# Shaping a nanobody against a streptococcal LXG protein

The target was an LXG domain-containing protein from Streptococcus: MSDASLRASVQKNEALKSKYQSVQNSIAWNGLSTKRGLASANALVDKCKDYLDKIDGNDGYGYLSNFRDKLSTDYETLKGYRDFVRDSNKAFMAMYEELGNHITALNSAISRDKNAYNKGKKFWERI

The starting nanobody, numbered sequentially rather than by an antibody scheme, was: DVQLQASGGGSVQAGGSLRLSCVASQNLSSNYLMGWYRQVPGSQRERVALILRDNPLYAGSVEGRFTISRDNAKNSIYLQMNNLKPEDSAVYYCRALDGDDYWGQGTQVTVSS

Here is the predicted structure of the unmutated complex.
């Protein structure tokens, strides 16, 4: 490849790397680190399920059917929220990892192209 | 199930330094987002410093003064806090996240002017 092509490749790949790093930083800071209180949600989901199991496991609690139905609806809503947040966190982690793999590949390509460009050059000509 | 224990808090004069430690009950991979948060009574917890895949990030108020690090061999993260200010006084909590999140009990940092 010509020196002009090597310089253009390095500039393109450094710009793309910077964009991927910016997305990684946002995933970590804005997507994952925010105050999502899964511990409290998990505890409440578990408690709701425990109460539902107790009501459903004993025929003597039939008089609680209206309460049981409302609790079951709230349980499913809360569980859905908890599951969505947990799955979202895992998806963000997977995306972070995939971007990291792309950055590793870009670093290898940048290093290869810089070495080819710099071969036989004075230090003030190097990139 | 991961249990985290934070330590290293204490009282220090403004301008001083402290180093917080957080030890996990089991081996944590570099895939966990680890971090430090702090809370003053009556306020929400705020992010201080994070590390994921050895890439650290900081709140603007502590950048240049605090350094987060990870030692996977010791299942630990650390927060080196230099040039401490009274505004840094809080309970500091460590956190680990891999989909679910886990929190330490916290360690008190008090910075007197």
């Amino acid at each position: 490849m010509s020196d002009a092509s090597l310089r253009a490749s390095v500039q393109k790949n450094e710009a793309l790397k910077s964009k991927y790093q910016s997305v990684q930083n946002s995933i970590a800071w804005n997507g994952l680190s925010t105050k999502r209180g899964l511990a409290s949600a998990n505890a409440l989901v578990d408690k709701c399920k425990d109460y539902l199991d107790k009501i459903d496991g004993n025929d003597g609690y039939g008089y609680l059917s209206n309460f049981r139905d409302k609790l079951s609806t709230d349980y499913e809503t809360l569980k859905g929220y908890r599951d969505f947040v947990r799955d979202s966190n895992k998806a963000f982690m997977a995306m972070y990892e995939e971007l990291g793999n792309h950055i590793t590949a870009l670093n290898s390509a940048i290093s290869r192209d810089k070495n080819a460009y710099n071969k036989g050059k004075k230090f003030w000509e190097r990139i | 199930d991961v249990q985290l224990q934070a330590s290293g808090g204490g009282s220090v004069q403004a301008g001083g330094s402290l180093r917080l430690s957080c030890v996990a009950s089991q081996n944590l991979s570099s895939n966990y987002l680890m971090g430090w948060y702090r809370q003053v009574p009556g306020s929400q917890r705020e992010r201080v410093a994070l590390i994921l895949r050895d890439n650290p990030l900081y709140a603007g108020s502590v950048e240049g003064r605090f350094t987060i690090s990870r030692d996977n061999a010791k299942n630990s993260i650390y927060l080196q806090m230099n040039n401490l200010k009274p505004e840094d006084s809080a309970v500091y909590y460590c956190r680990a996240l891999d989909g679910d999140d886990y929190w330490g009990q916290g360690t008190q940092v008090t910075v007197s002017s």

Nothing was measured in a lab: all structures and effects on binding are a model's predictions.

## CDR2 and the target's Trp29 and Tyr96

The first mutant, L57Y, replaced a CDR2 leucine that rested against the target's Asn25 and Trp29. Predicted affinity rose, making it the incumbent, the design on which further changes were built. Tyr57 kept both contacts, reached the target's Ala28 and Tyr96, and hydrogen bonded to the latter. Its ring probably covered more of this helical surface while its hydroxyl found a polar partner.

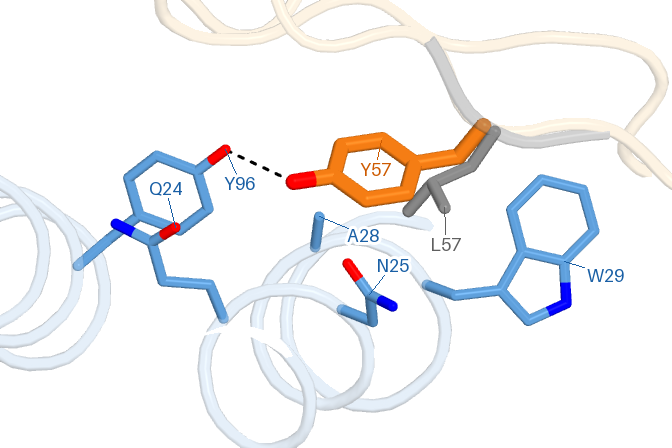
L57Y, with the old side chain in gray, the new one in orange, and the target's Asn25, Ala28, Trp29 and Tyr96 in blue. Here and below, any dashes link polar atoms that lie close in one sampled model; the text goes by what most predictions agree on, which may be fewer bonds.

Next came L52W/N55L/G99D. In CDR2, Leu52 lay against the target's Met93 and Tyr96, and both its backbone and Asn55 hydrogen bonded to that tyrosine. In CDR3, the Gly99 backbone bonded to the target's Asn89. The mutant was expected to be a much weaker binder, and it could not be placed reliably on the target. Crowding by tryptophan or loss of the asparagine's bond may have contributed.

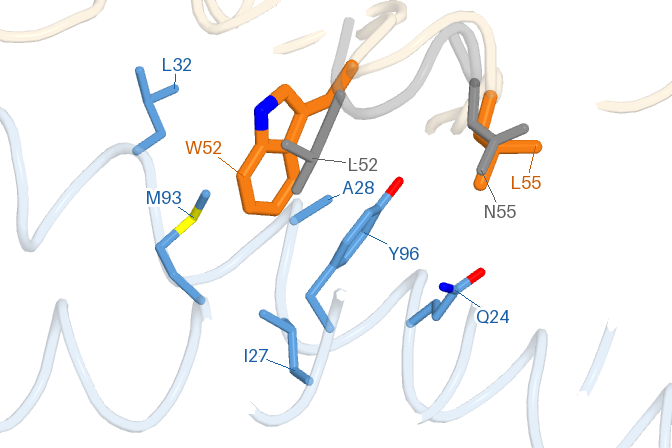
L52W and N55L near the target's Ala28, Leu32, Met93 and Tyr96.

## CDR1 and CDR3 around the target's Leu32

L33F/Y58F/L97K altered two leucines that touched the target's Leu32, with Leu33 also reaching Ala28, and a tyrosine that grazed its Trp29. This combination underperformed in silico. Phe33 met the target's Ser33 instead, Lys97 made only glancing contacts, and the binder's Asp100 lost its salt bridge to the target's Arg86. A positive charge near the target's Lys35 may have been part of the cost.

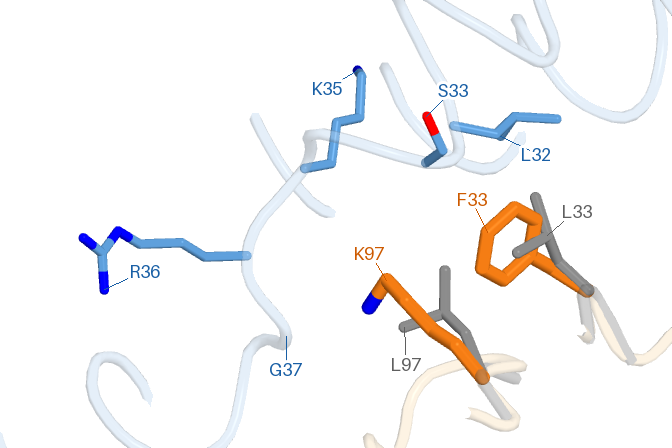
L97K and L33F by the target's Leu32, Ser33 and Lys35, with the old binder overlaid on the new pose.

L33I/L97Y/G99E changed the same leucines, along with the glycine bonded to the target's Asn89. It was predicted to strengthen binding, and all three changes were carried forward. The nanobody shifted, setting Ile33 against the target's Leu32, Tyr97 against its Lys35 and Glu99 against its Leu38. That lysine also gained a hydrogen bond from the binder's Asn31 backbone and a salt bridge from its Asp98. Engaging Lys35 plausibly helped, though no single change could be credited.

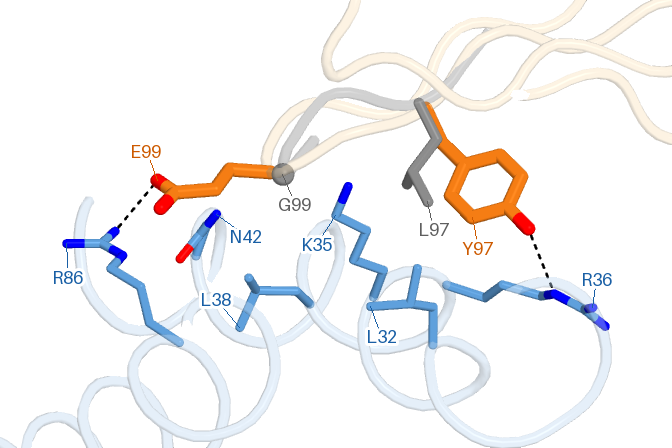
G99E and L97Y among the target's Lys35, Leu38 and Asn42, with the old binder overlaid on the new pose.

## Contacts with the target's Trp29 and Lys35

L50G removed a CDR2 side chain that leaned on the target's Trp29. Predicted affinity fell sharply, and no dependable binding mode emerged. Because this change came alone, it showed that Leu50 mattered to the prediction. Glycine probably left the tryptophan's greasy ring less covered and may also have loosened the nanobody's strand.

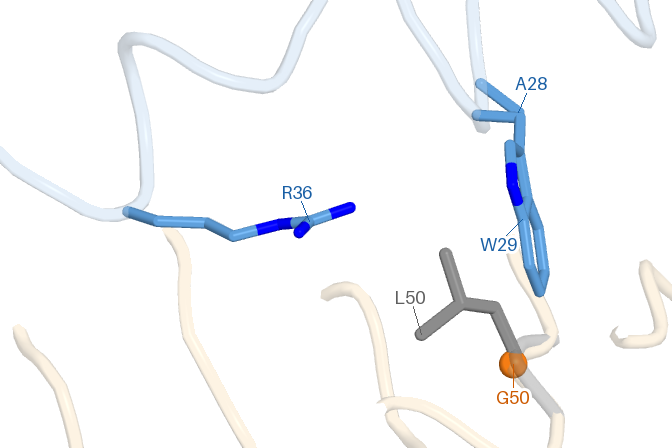
L50G superimposed on the earlier pose, beside the target's Ala28, Trp29 and Arg36.

In Y58V/D98M/D101W, the outgoing Asp98 had paired with the target's Lys35, while Tyr58 and Asp101 only brushed its Trp29 and Arg36, respectively. The mutant underperformed badly in silico. Its position was uncertain, but methionine cannot form a salt bridge, which offered one possible explanation.

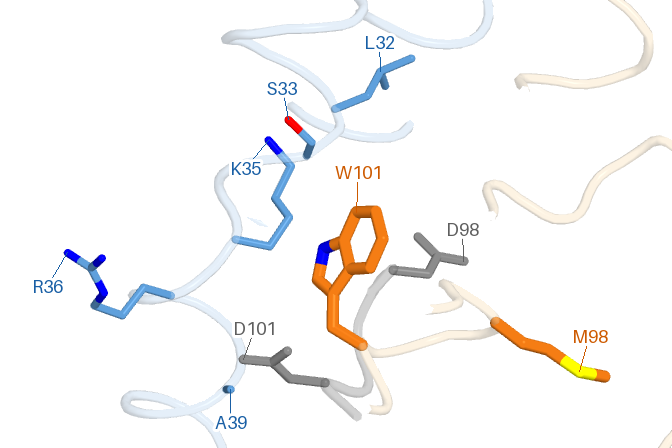
D101W and D98M near the target's Lys35, Arg36 and Ala39.

N31W/L50I/N55G involved three separate contacts: the Asn31 backbone bond to the target's Lys35, Leu50's packing against its Trp29, and Asn55's bond to its Tyr96. Together the changes were predicted to weaken binding greatly. With no trustworthy complex to inspect, the effects of added bulk, altered branching and a missing amide could not be separated.

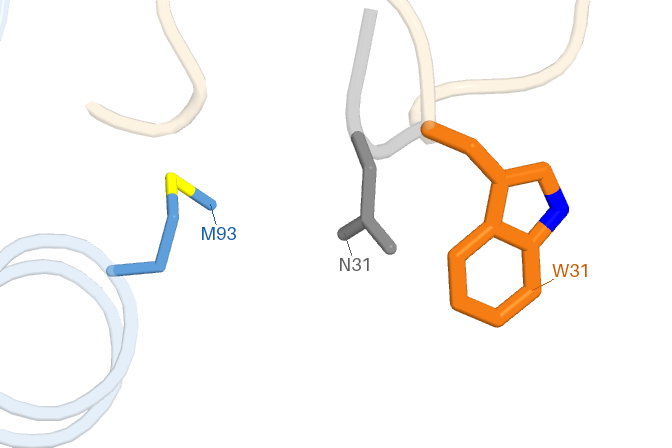
N31W superimposed on the earlier pose, next to the target's Met93.

## The surface around the target's Tyr96 and Glu97

R53N/Y57W/Y97N replaced Arg53, which lay along the target's Tyr96 and formed a salt bridge with its Glu97. It also replaced Tyr57, nestled by the target's Trp29 and Tyr96, and the binder's Tyr97, which covered the target's Lys35. Predicted affinity dropped steeply, with no settled placement. Tryptophan is aromatic too, but its larger ring and lack of a hydroxyl may have suited position 57 poorly.

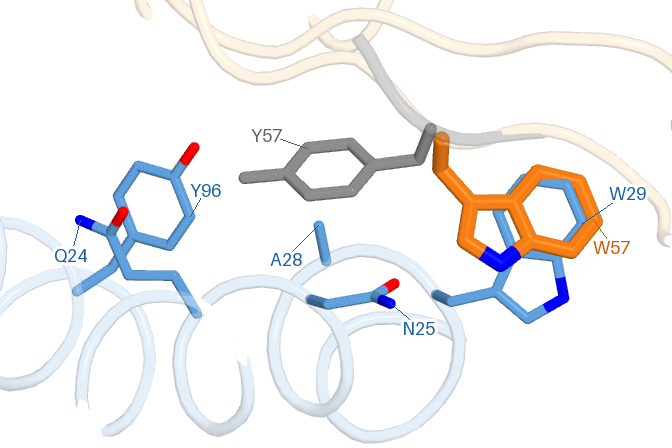
Y57W superimposed on the earlier pose, among the target's Asn25, Trp29 and Tyr96.

R53P/Y57W/R95S changed the same CDR2 pair plus Arg95, which sat against the target's like-charged Arg36. This mutant was also expected to be a far weaker binder, and its orientation was unresolved. Any relief from charge repulsion was apparently outweighed. Tryptophan was again a suspect, although proline could also have distorted the loop.

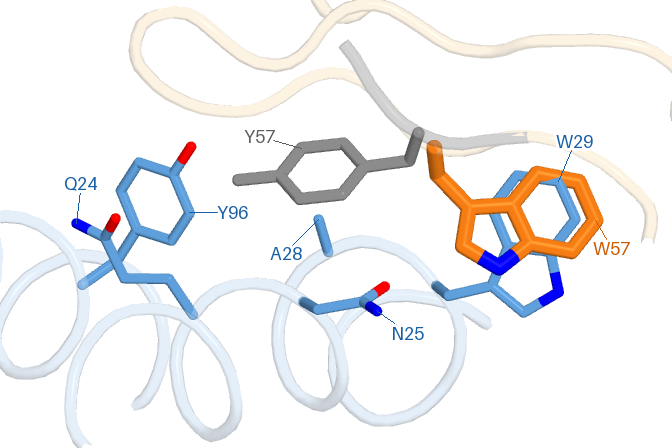
Y57W from this mutant on the earlier pose, with the target's Gln24, Ala28, Trp29 and Tyr96.

S30R/R53F/D100Y exchanged Arg53, the partner of the target's Glu97, along with two residues that had no consistent contact. It outperformed the incumbent in silico and took its place. Phe53 kept the packing against the target's Tyr96 and Glu97, while Arg30 in CDR1 took over the salt bridge. In CDR3, Tyr100 met the target's Asn42 and hydrogen bonded to its Asp46. The set seemed to widen the interface without giving up the charge pair.

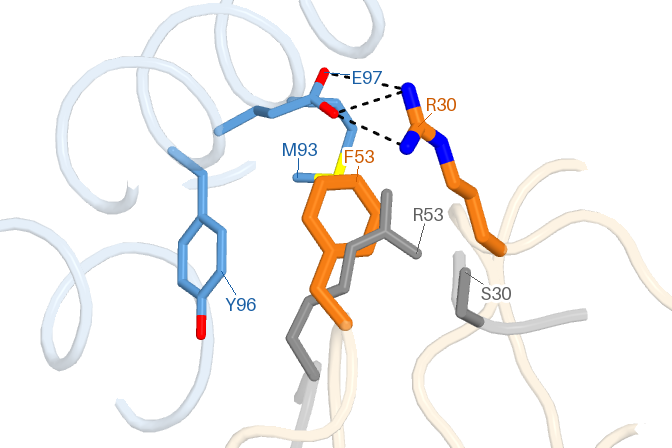
R53F and S30R beside the target's Met93, Tyr96 and Glu97.

## CDR1 between the target's Lys35 and Met93

N31V changed an asparagine that now touched the target's Met93 and bonded through its backbone to the target's Lys35. Predicted affinity fell a long way. Val31 made no lasting contact, the nanobody moved, and the salt bridges from its Arg30 and Asp98 disappeared. A backbone bond can still depend on the side chain, and beta-branched valine may have disfavored the loop shape that asparagine allowed.

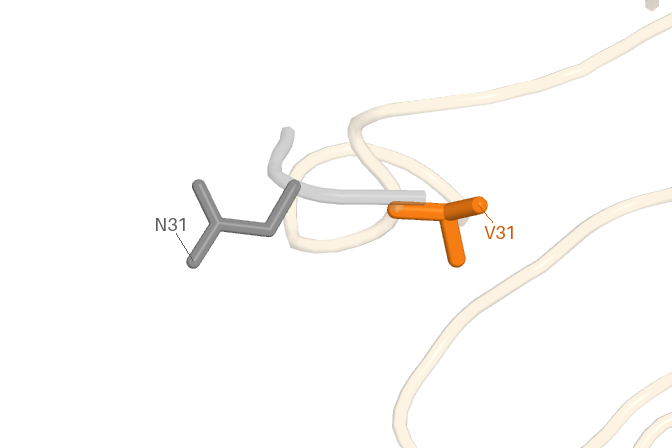
N31V with the old binder overlaid on the new pose and no target residue near enough to draw.

I33D/L52F/Y97E replaced Ile33, which touched the target's Ala28 and Lys35, Leu52, which touched its Ala28, Met93 and Tyr96, and Tyr97, another neighbor of its Lys35. The changes were predicted to weaken binding. Asp33 scarcely reached the lysine and Phe52 lost the methionine, although the binder's new Glu97 still lay against Lys35. Acids near a lysine apparently did not make up for lost nonpolar packing.

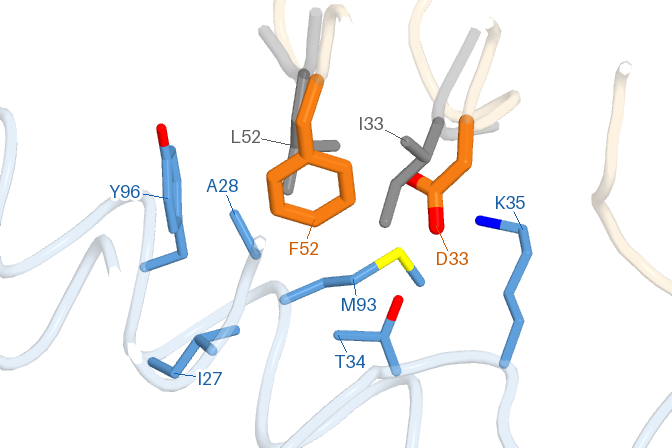
L52F and I33D among the target's Ala28, Lys35, Met93 and Tyr96.

## The CDR2 strands over the target's Trp29

In Y57Q/Y58M/D101Q, the main contact at stake was Tyr57's, with the target's Asn25, Ala28, Trp29 and Tyr96. Tyr58 and Asp101 merely skimmed its Trp29 and Ala39. The mutant heavily underperformed in silico. Gln57 held on to Asn25 and Trp29 but not Ala28 or Tyr96, and the nanobody shifted, losing the bonds made by its Arg30 and Asn31. A flexible amide was probably a poor substitute for the ring.

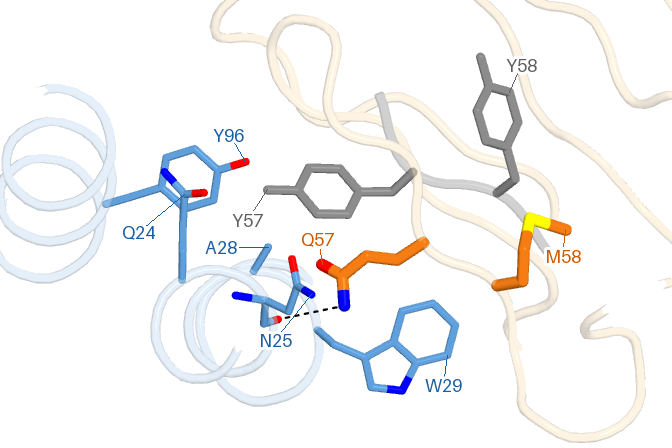
Y57Q and Y58M by the target's Asn25, Ala28, Trp29 and Tyr96.

I33L/Y57G/Y58P changed the same two tyrosines and the isoleucine resting on the target's Ala28 and Lys35. It was expected to be a much weaker binder, and no credible arrangement was found. Glycine offered no side chain for packing, and the adjacent proline may have disrupted the strand.

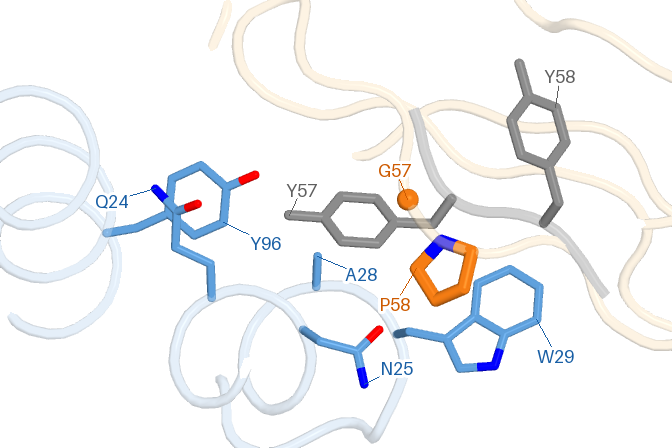
Y57G and Y58P superimposed on the earlier pose, near the target's Asn25, Trp29 and Tyr96.

L50Y/A59T/D101R enlarged Leu50 and Ala59, both in contact with the target's Trp29, and reversed a charge at the fringe near its Ala39. Predicted affinity plunged, leaving the geometry uncertain. Taken with L50G, this suggested a closely fitted space beside the tryptophan, though the other changes could also have been responsible.

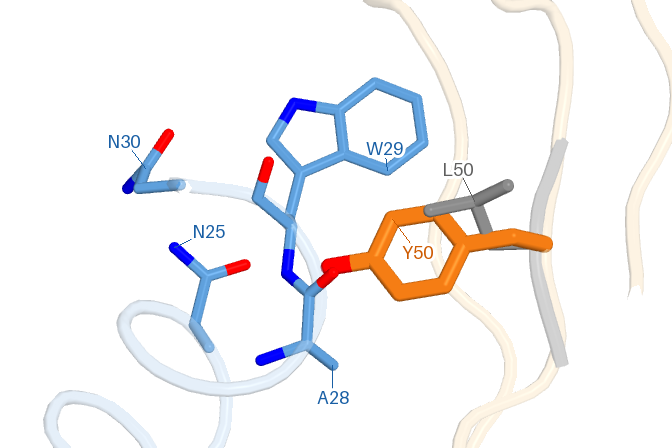
L50Y superimposed on the earlier pose, beside the target's Ala28, Trp29 and Asn30.

Y57L restored the original leucine where tyrosine spanned the target's Asn25, Ala28, Trp29 and Tyr96. This reversion alone was predicted to weaken binding severely. Leu57 reached only Asn25 and Trp29, and as the nanobody shifted, CDR1 lost its links to the target's Lys35 and Glu97. The tyrosine therefore appeared to help orient the whole binder.

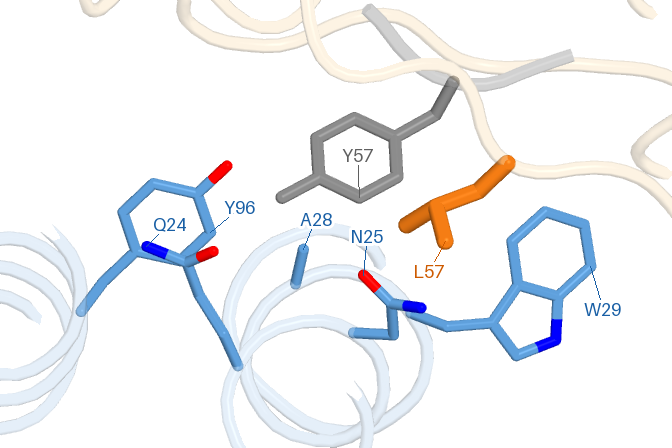
Y57L among the target's Asn25, Ala28, Trp29 and Tyr96.

## The whole interface

The best design combined S30R/L33I/R53F/L57Y/L97Y/G99E/D100Y. It far outperformed the starting nanobody in silico, and its interface was modelled with confidence.

Its sequence was: DVQLQASGGGSVQAGGSLRLSCVASQNLSRNYIMGWYRQVPGSQRERVALILFDNPYYAGSVEGRFTISRDNAKNSIYLQMNNLKPEDSAVYYCRAYDEYDYWGQGTQVTVSS

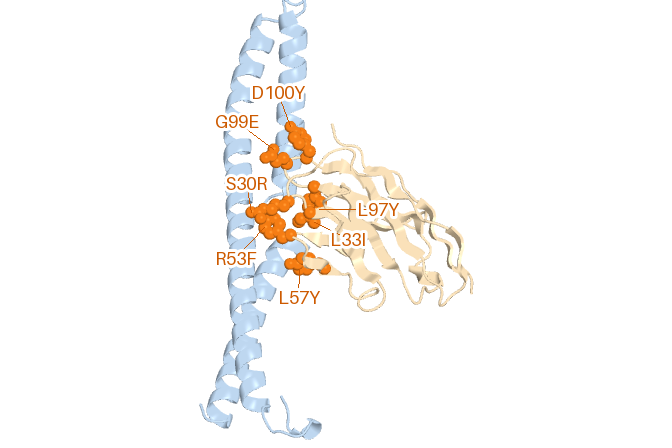
The final complex, with the target in pale blue, the binder in pale orange and the side chains that differ from the start as orange spheres.

The predictions favored a binder anchored by CDR2 on the target's Trp29 and Tyr96. Single changes gave the clearest support to three binder residues: Tyr57, whose ring and hydroxyl linked those aromatics; Leu50, a medium-sized hydrophobe against the tryptophan; and Asn31, which seemed to hold CDR1 against the target's Lys35.

Evidence from combined changes was less direct. On the binder, it favored keeping Leu52 and the hydrogen-bonding Asn55, with isoleucine at 33, glutamate at 99 and aromatic rings at 53, 97 and 100. The preferred charge pairs set Arg30 opposite the target's Glu97 and Asp98 opposite its Lys35.

The predictions disfavored replacing Tyr57, even in mutants that offered tryptophan, as well as stripping away Leu50 or putting valine at 31. Combinations that added bulk at 50 or 52, or traded the packing residues at 33 and 97 for charged ones, also fared poorly.